Substitutions in a nanobody modelled against a HigA antidote protein

The starting design is a 119-residue nanobody that sits against a largely helical face of its target, a bacterial HigA family addiction module antidote protein. All structures and changes in binding described here come from computation, and none has been checked by measurement.

Target sequence: MDDPITPGEVLLEEYLKPMGVSQNAMARAIGVAPGVINEIVCDRRSITLVLSIRFGAFFGQSDDFWHGLQVECDFRKLAREKKRLTDSIRPASTLGRIKDTS

Starting design: QVKLQESGGGLVQPGESLTLSCAVSVRLDDLVYVGWYRQAPGKQREMVASIVARRFLMYLDSVKGRFTVSRDNTKNTVKLQMNSLKPEDTAIYYCNAEYIYNGQLSGYWGQGTQVTVSS

Co-folded model of the target and the binder:
């Protein structure tokens, strides 16, 4: 199984390169610091909702398009570690049940 | 111009299945994005299932495990297989695609197909 596709890989290979838009040109166009787009492309920075809104305006897409990709990729990366993250966590139902008596 | 035409909607009972098709006027491999959206009366349009960059599948949480989006290159259509349908799935379903031509990204929508699941 190949490594999961990252949002930065999608951004660079499927959008920026085919559109002929450099990473620096995009950064200037959306008003972010130099290198922010490169950090996303290199998977060193996550696409926050704020960045997703800026990306959506730049590409003419919904505000949450890129954040949705980021969230889904984050879940896929964490699926391999889910057991480690949750092994010691007991469901609330095992701590005693509080019935709704409203 | 990219043209999208949905088909396959209809009236079904809860638990039944439907397959929606979206016929596309350009090669499917040339789309950077294709997806299915739905809009129920009085609600905002929401993404249901999509294929990003020809290979990244995304689904609305409430349809995961029940719906499958796929490409049929033989018929040049994008399909949405909808299993275990519920009254809450009742909506107009729209095909949406993004296409890059001469460096320009453009989005396109179909006219929609009605899916009704009896309550």
């Amino acid at each position: 199984m190949d490594d999961p596709i990252t949002p930065g890989e999608v951004l660079l290979e499927e959008y920026l390169k085919p559109m002929g838009v450099s990473q620096n040109a995009m950064a200037r166009a959306i008003g972010v610091a130099p290198g922010v787009i490169n950090e996303i492309v290199c998977d060193r920075r996550s696409i926050t909702l704020v960045l997703s809104i800026r990306f959506g305006a730049f590409f003419g897409q919904s505000d949450d398009f890129w954040h949705g990709l980021q969230v889904e990729c984050d879940f896929r990366k964490l699926a391999r570690e889910k057991k480690r993250l949750t092994d010691s966590i007991r469901p609330a139902s095992t701590l005693g049940r509080i019935k709704d008596t409203s | 111009q990219v043209k999208l035409q949905e088909s396959g909607g209809g009236l079904v009972q809860p638990g039944e299945s439907l397959t929606l098709s979206c016929a596309v006027s350009v090669r499917l491999d040339d789309l950077v994005y294709v997806g299915w959206y739905r809009q129920a009366p009085g609600k905002q349009r929401e993404m249901v299932a999509s294929i990003v960059a020809r290979r990244f599948l995304m689904y609305l949480d409430s349809v995961k495990g029940r719906f499958t989006v796929s490409r049929d290159n033989t018929k040049n259509t994008v399909k949405l297989q909808m299993n275990s349908l519920k009254p809450e799935d009742t909506a107009i379903y729209y095909c949406n695609a993004e296409y890059i031509y001469n460096g320009q990204l453009s989005g396109y929508w179909g006219q929609g197909t009605q899916v009704t699941v009896s309550s």

Residues are numbered sequentially along each chain, not by an antibody scheme. In the binder's CDR1, Val32 rests on target Tyr15 and Tyr33 on target Phe65. In CDR2, Val52, Phe56 and Met58 cover a patch around target Leu69, while Arg54 forms a salt bridge with target Glu14. In CDR3, Glu98 hydrogen-bonds to target Tyr15 and Gln61, and Ile100 and Leu105 lie around target Met19. Each trial alters the current lead, initially this design, and is compared with it.

1. Do R55S and F56K confer improved recognition of the target? Prediction: No, recognition worsens sharply. In the lead's CDR2, Arg55 leans on target Ile5, and Phe56 spans target Ile5, Leu69, Glu72 and Arg76. The variant cannot be placed reliably, so its contacts are unknown. Lysine would bring a positive charge to a partly oily patch beside Arg76, a plausible cost, though serine's share cannot be separated. The starting design remains the lead.

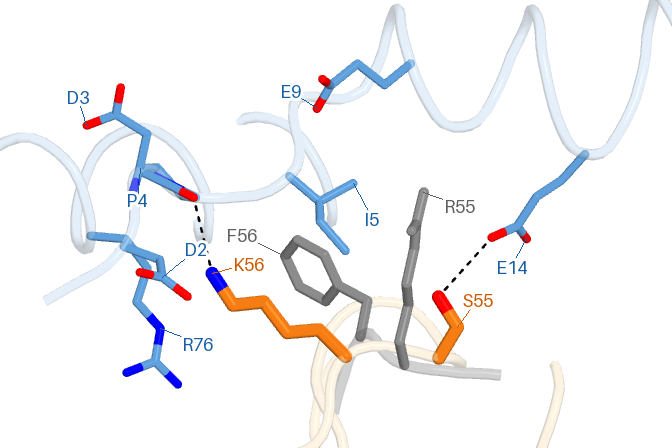
R55S and F56K near target Ile5, Glu14 and Arg76, with old side chains in gray, new ones in orange and target residues in blue. Only one of the repeated predictions is pictured each time, with dashes for its possible hydrogen bonds; the description keeps to bonds found in a majority of the models.

2. Do L105F and G107Q in CDR3 strengthen the binder's hold on the target? Prediction: Yes, they strengthen binding. Phe105 meets the same target residues as the leucine did, Tyr15, Met19 and Phe59, and its broader ring may fill this hydrophobic site more fully. Gly107 has no lasting contact, whereas Gln107 hydrogen-bonds to the backbone of target Gly60. Either change could account for the gain, which comes even as binder Arg55 leaves target Ile5. Both are carried forward.

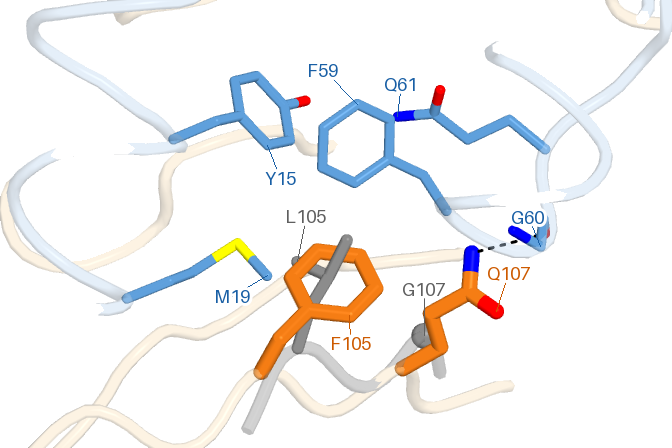
L105F and G107Q beside target Tyr15, Met19, Phe59 and Gly60.

3. Would the variant with Y33N and N102Q bind better or worse than the current lead? Prediction: Neither; about the same. Asn33 rests on target Phe65 as the tyrosine does, and binder Met58 now reaches that ring too. Position 102 in CDR3 makes no persistent contact with either side chain. An aromatic ring therefore seems dispensable at position 33. Neither substitution is kept.

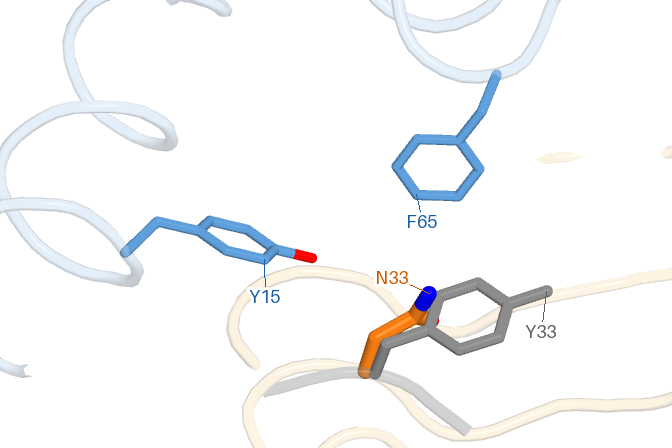
Y33N beside target Tyr15 and Phe65.

4. Is it true that Y33D and E98D would leave binding unaffected? Prediction: No, binding would drop steeply. Asp33 trades the tyrosine's contact with target Phe65 for a hydrogen bond to target Tyr15, while binder Met58 picks up Phe65. Asp98, a carbon shorter than glutamate, still hydrogen-bonds to target Gln61 but loses both its packing there and its bond to Tyr15. Shorter reach and an extra carboxylate near an aromatic surface may each contribute. The lead is unchanged.

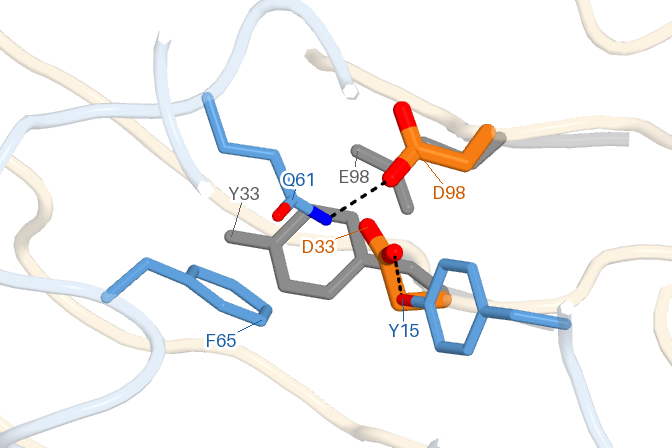
Y33D and E98D with target Tyr15, Gln61 and Phe65.

5. Do A53E and F56V give better affinity than the current lead has? Prediction: No, much poorer affinity. The lead's Ala53 fits against target Val10 and Glu14, and its Phe56 touches target Ile5, Val10, Leu69, Cys73 and Arg76. No trustworthy pose emerges for the variant. A glutamate could be repelled by Glu14, and valine may be too short to span the Leu69 patch. Both are dropped.

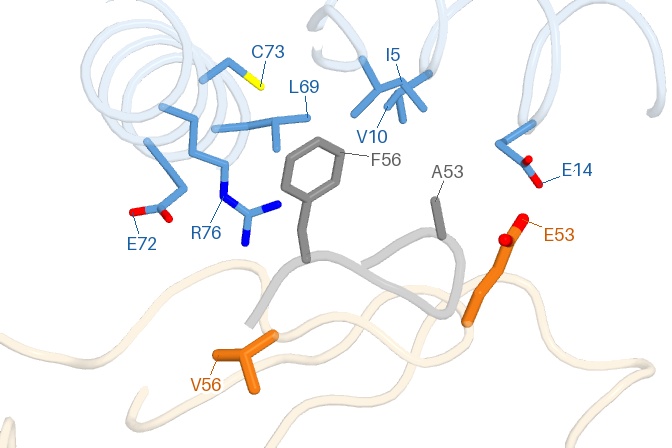
A53E and F56V laid onto the earlier design's pose, near target Val10, Glu14, Leu69 and Arg76.

6. Do E98T and I100L improve recognition of the target? Prediction: No, recognition is far worse. In the lead, Glu98 bridges target Tyr15 and Gln61, and Ile100 nestles against target Tyr15, Pro18 and Met19. The variant's placement is uncertain. Threonine probably cannot make the bridge, as the shorter aspartate also could not, but leucine's different branching may matter too. The lead stands.

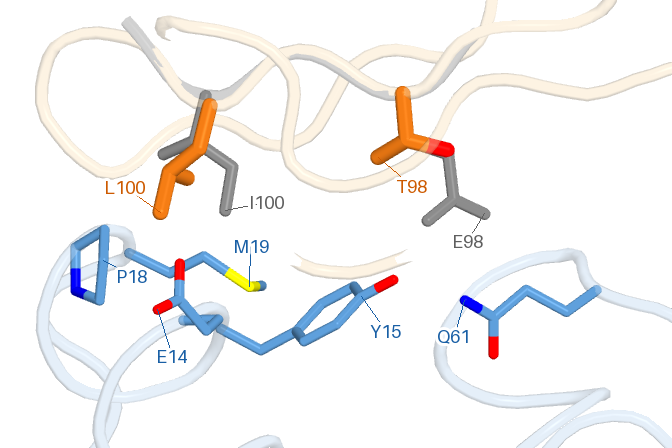
E98T and I100L laid onto the earlier design's pose, with target Tyr15, Pro18, Met19 and Gln61.

7. Do Y33S and F105L tighten the binder's grip? Prediction: No, binding gets much weaker. These substitutions remove the rings that rest on target Phe65 and on target Tyr15, Met19 and Phe59, and the variant finds no dependable pose. Leu105 is compatible with a pose in the starting design, so suspicion falls on the small Ser33 or on shrinking both side chains at once. Neither is retained.

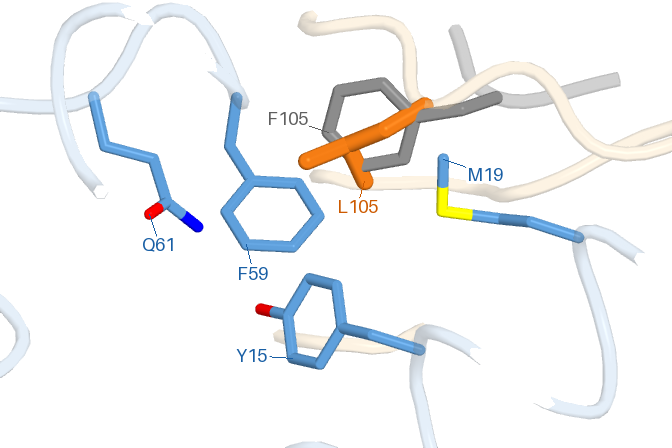
F105L laid onto the earlier design's pose, beside target Tyr15, Met19 and Phe59.

8. Would the variant with A53V and G103D bind better or worse than the current lead? Prediction: Far worse. The lead's Ala53 sits against target Val10 and Glu14, while Gly103 in CDR3 only grazes target Pro18 and Met19. The variant has no convincing placement. Valine, like glutamate earlier, may crowd a space suited to alanine, and aspartate would put a charge beside nonpolar side chains. The lead stays as it is.

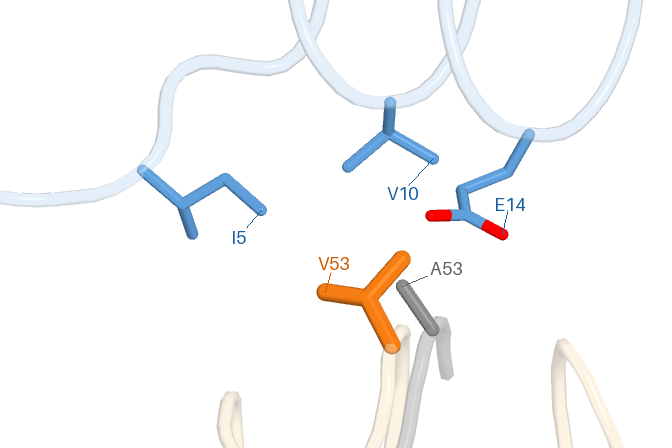
A53V near target Ile5, Val10 and Glu14.

9. Is it true that Y33Q and L57Y would leave binding unaffected? Prediction: No, binding would rise. Gln33 keeps the contact with target Phe65, and Tyr57 in CDR2, like the leucine before it, merely brushes target Glu72 and Arg76. Binder Met58 shifts from target Gly68 to Phe65, but it also reaches Phe65 in trials 3 and 4 without any predicted gain. The contacts thus leave the improvement unexplained. Both substitutions enter the lead.

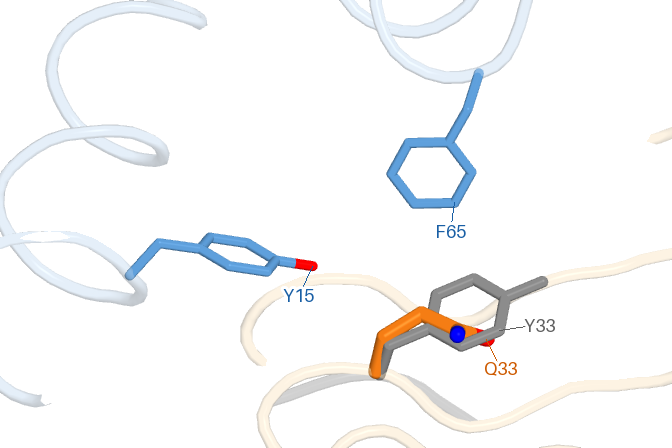
Y33Q next to target Tyr15 and Phe65.

10. Do V32W and Q107Y give this binder better affinity? Prediction: No, far poorer affinity. In the lead, Val32 is tucked against target Glu14 and Tyr15, and Gln107 bonds to the backbone of target Gly60. The variant cannot be positioned with confidence. Tryptophan may well be too bulky for valine's place, and tyrosine may be unable to reproduce the amide's hydrogen bond. Both are set aside.

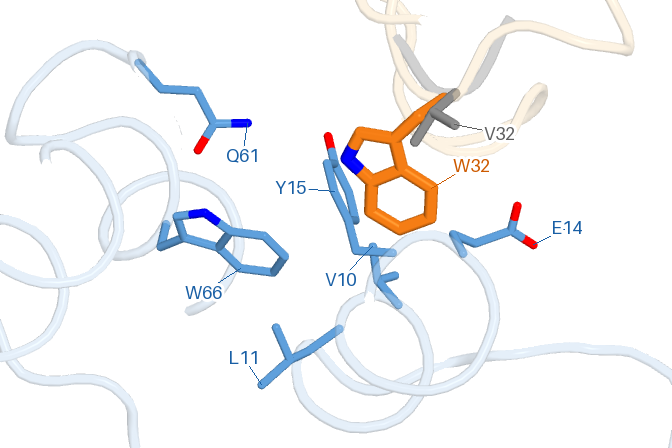
V32W laid onto the earlier design's pose, among target Val10, Leu11, Glu14 and Tyr15.

11. Do R54G and E98I confer improved recognition? Prediction: No, recognition worsens greatly. Gly54 gives up the arginine's salt bridge with target Glu14 and holds no contact in its place. Ile98 lies against target Tyr15 and Gln61 but cannot hydrogen-bond through its side chain. Binder Gln33 gains a bond to Tyr15 and Met58 returns to target Gly68, which apparently cannot offset the lost polar anchors. The lead is retained.

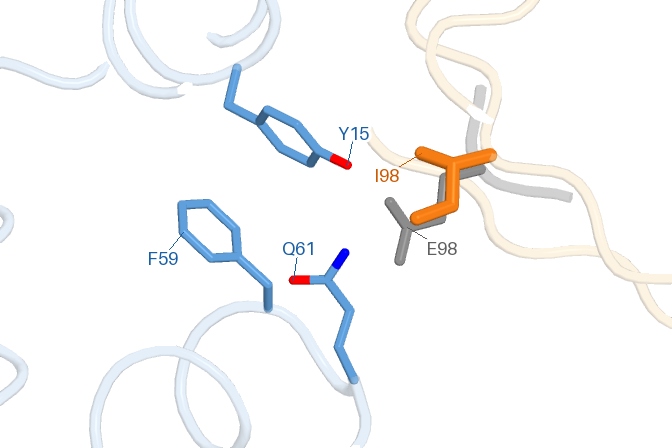
E98I with target Tyr15, Phe59 and Gln61.

12. Do R55F and Q107L strengthen the hold on the target? Prediction: No, binding gets weaker. The lead's Arg55 touches target Asp3 but lies near the like charge of target Arg76. Phe55 removes that repulsion, settles on target Ile5 and makes a backbone hydrogen bond to Arg76. Leu107 still touches target Gly60 but loses the glutamine's hydrogen bond. Since position 55 looks improved, that lost bond is the likelier cause, though it is not tested alone. Neither substitution is adopted.

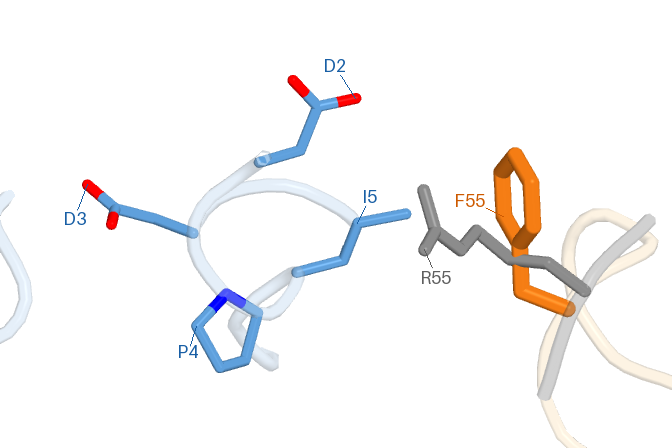
R55F beside target Asp2, Asp3, Pro4 and Ile5.

13. Would the variant with Q33W and G103I bind better or worse than the current lead? Prediction: Much worse. The lead's Gln33 lies on target Phe65 and its Gly103 skims target Pro18 and Met19, while the variant yields no credible pose. Tyrosine fits at position 33, but the wider tryptophan may not, and a branched isoleucine could strain a loop position held by glycine. The lead carries on.

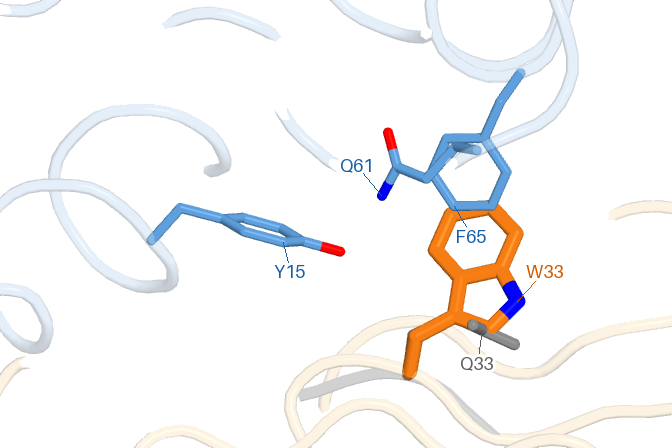
Q33W laid onto the earlier design's pose, near target Tyr15, Gln61 and Phe65.

14. Is it true that I100V and F105V would leave binding unaffected? Prediction: No, binding would fall a long way. Val100 keeps target Pro18 but loses the isoleucine's contacts with Tyr15 and Met19. Val105 keeps target Tyr15 and Met19 but no longer reaches Phe59. Binder Met58 regains target Gly68, yet the smaller side chains probably leave this hydrophobic site underfilled. Both are discarded.

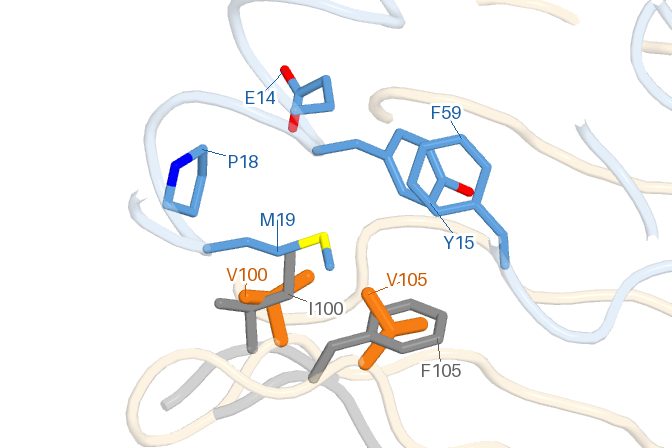
I100V and F105V against target Tyr15, Pro18, Met19 and Phe59.

15. Do Y57F and G103A give better affinity than the current lead has? Prediction: No, about equal affinity. Without its hydroxyl, binder residue 57 loses its faint contact with target Glu72 and Arg76, while Ala103 turns the glycine's glancing contact into packing on target Met19. Both effects may be minor, or they may cancel. The lead keeps Tyr57 and Gly103.

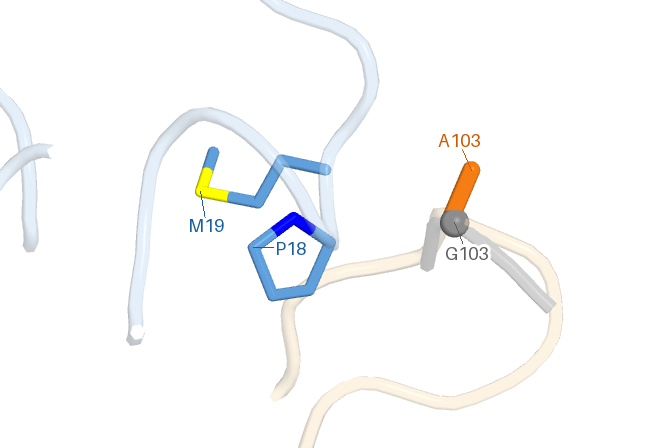
G103A beside target Pro18 and Met19.

16. Do F56L and M58I confer improved recognition of the target? Prediction: Yes, recognition improves. Leu56 gives up target Val10 but preserves the phenylalanine's contacts with Ile5, Leu69, Cys73 and Arg76. Ile58 keeps the methionine's hold on target Phe65 and Leu69 and adds Glu72. Elsewhere, binder Val52 packs on Leu69, and framework Tyr37 gains a hydrogen bond to the backbone of target Ser62. The pair may let the binder seat more closely, though neither can be credited alone. Both are carried forward.

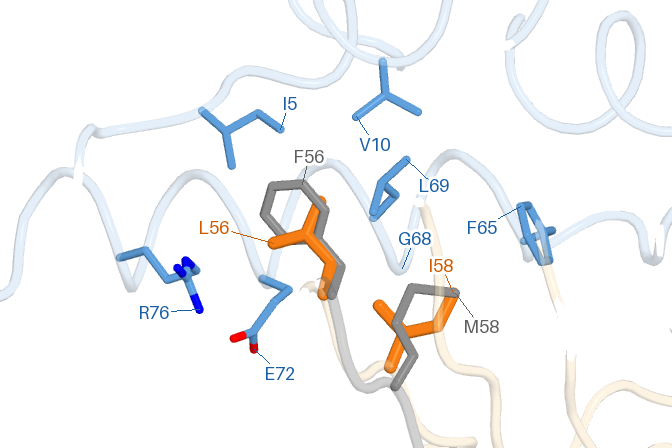
F56L and M58I near target Ile5, Phe65, Leu69, Glu72 and Arg76.

The best design overall carries Y33Q, F56L, L57Y, M58I, L105F and G107Q. It is predicted to bind far better than the starting design, and its interface is modelled with confidence.

Final design: QVKLQESGGGLVQPGESLTLSCAVSVRLDDLVQVGWYRQAPGKQREMVASIVARRLYIYLDSVKGRFTVSRDNTKNTVKLQMNSLKPEDTAIYYCNAEYIYNGQFSQYWGQGTQVTVSS

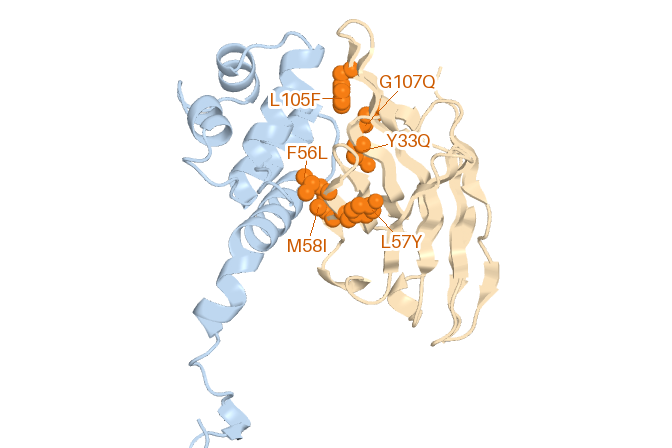
The whole final complex, with the target in pale blue, the binder in pale orange and side chains that differ from the start as orange spheres.

What does this target want from a binder? The predictions favor well-fitted hydrophobic side chains on two helical patches. Binder Ile100 and Phe105 cover the one formed by target Tyr15, Pro18, Met19 and Phe59, while binder Val52, Leu56 and Ile58 cover the one around target Phe65 and Leu69. They also favor polar anchors with enough reach: binder Glu98 to target Tyr15 and Gln61, Arg54 to target Glu14, and Gln107 to the backbone at target Gly60. Binder positions 32 and 53 appear to need compact side chains, and position 33 accepts glutamine, asparagine or tyrosine against target Phe65.

Because substitutions come in pairs, the cautions are inferences. The predictions argue against shortening Glu98 or removing the anchors' polar groups, against lysine or valine at binder position 56, and against shrinking positions 100 and 105 to valine. They also disfavor tryptophan at 32 or 33, aspartate or serine at 33, and side chains larger than alanine at 53 or 103.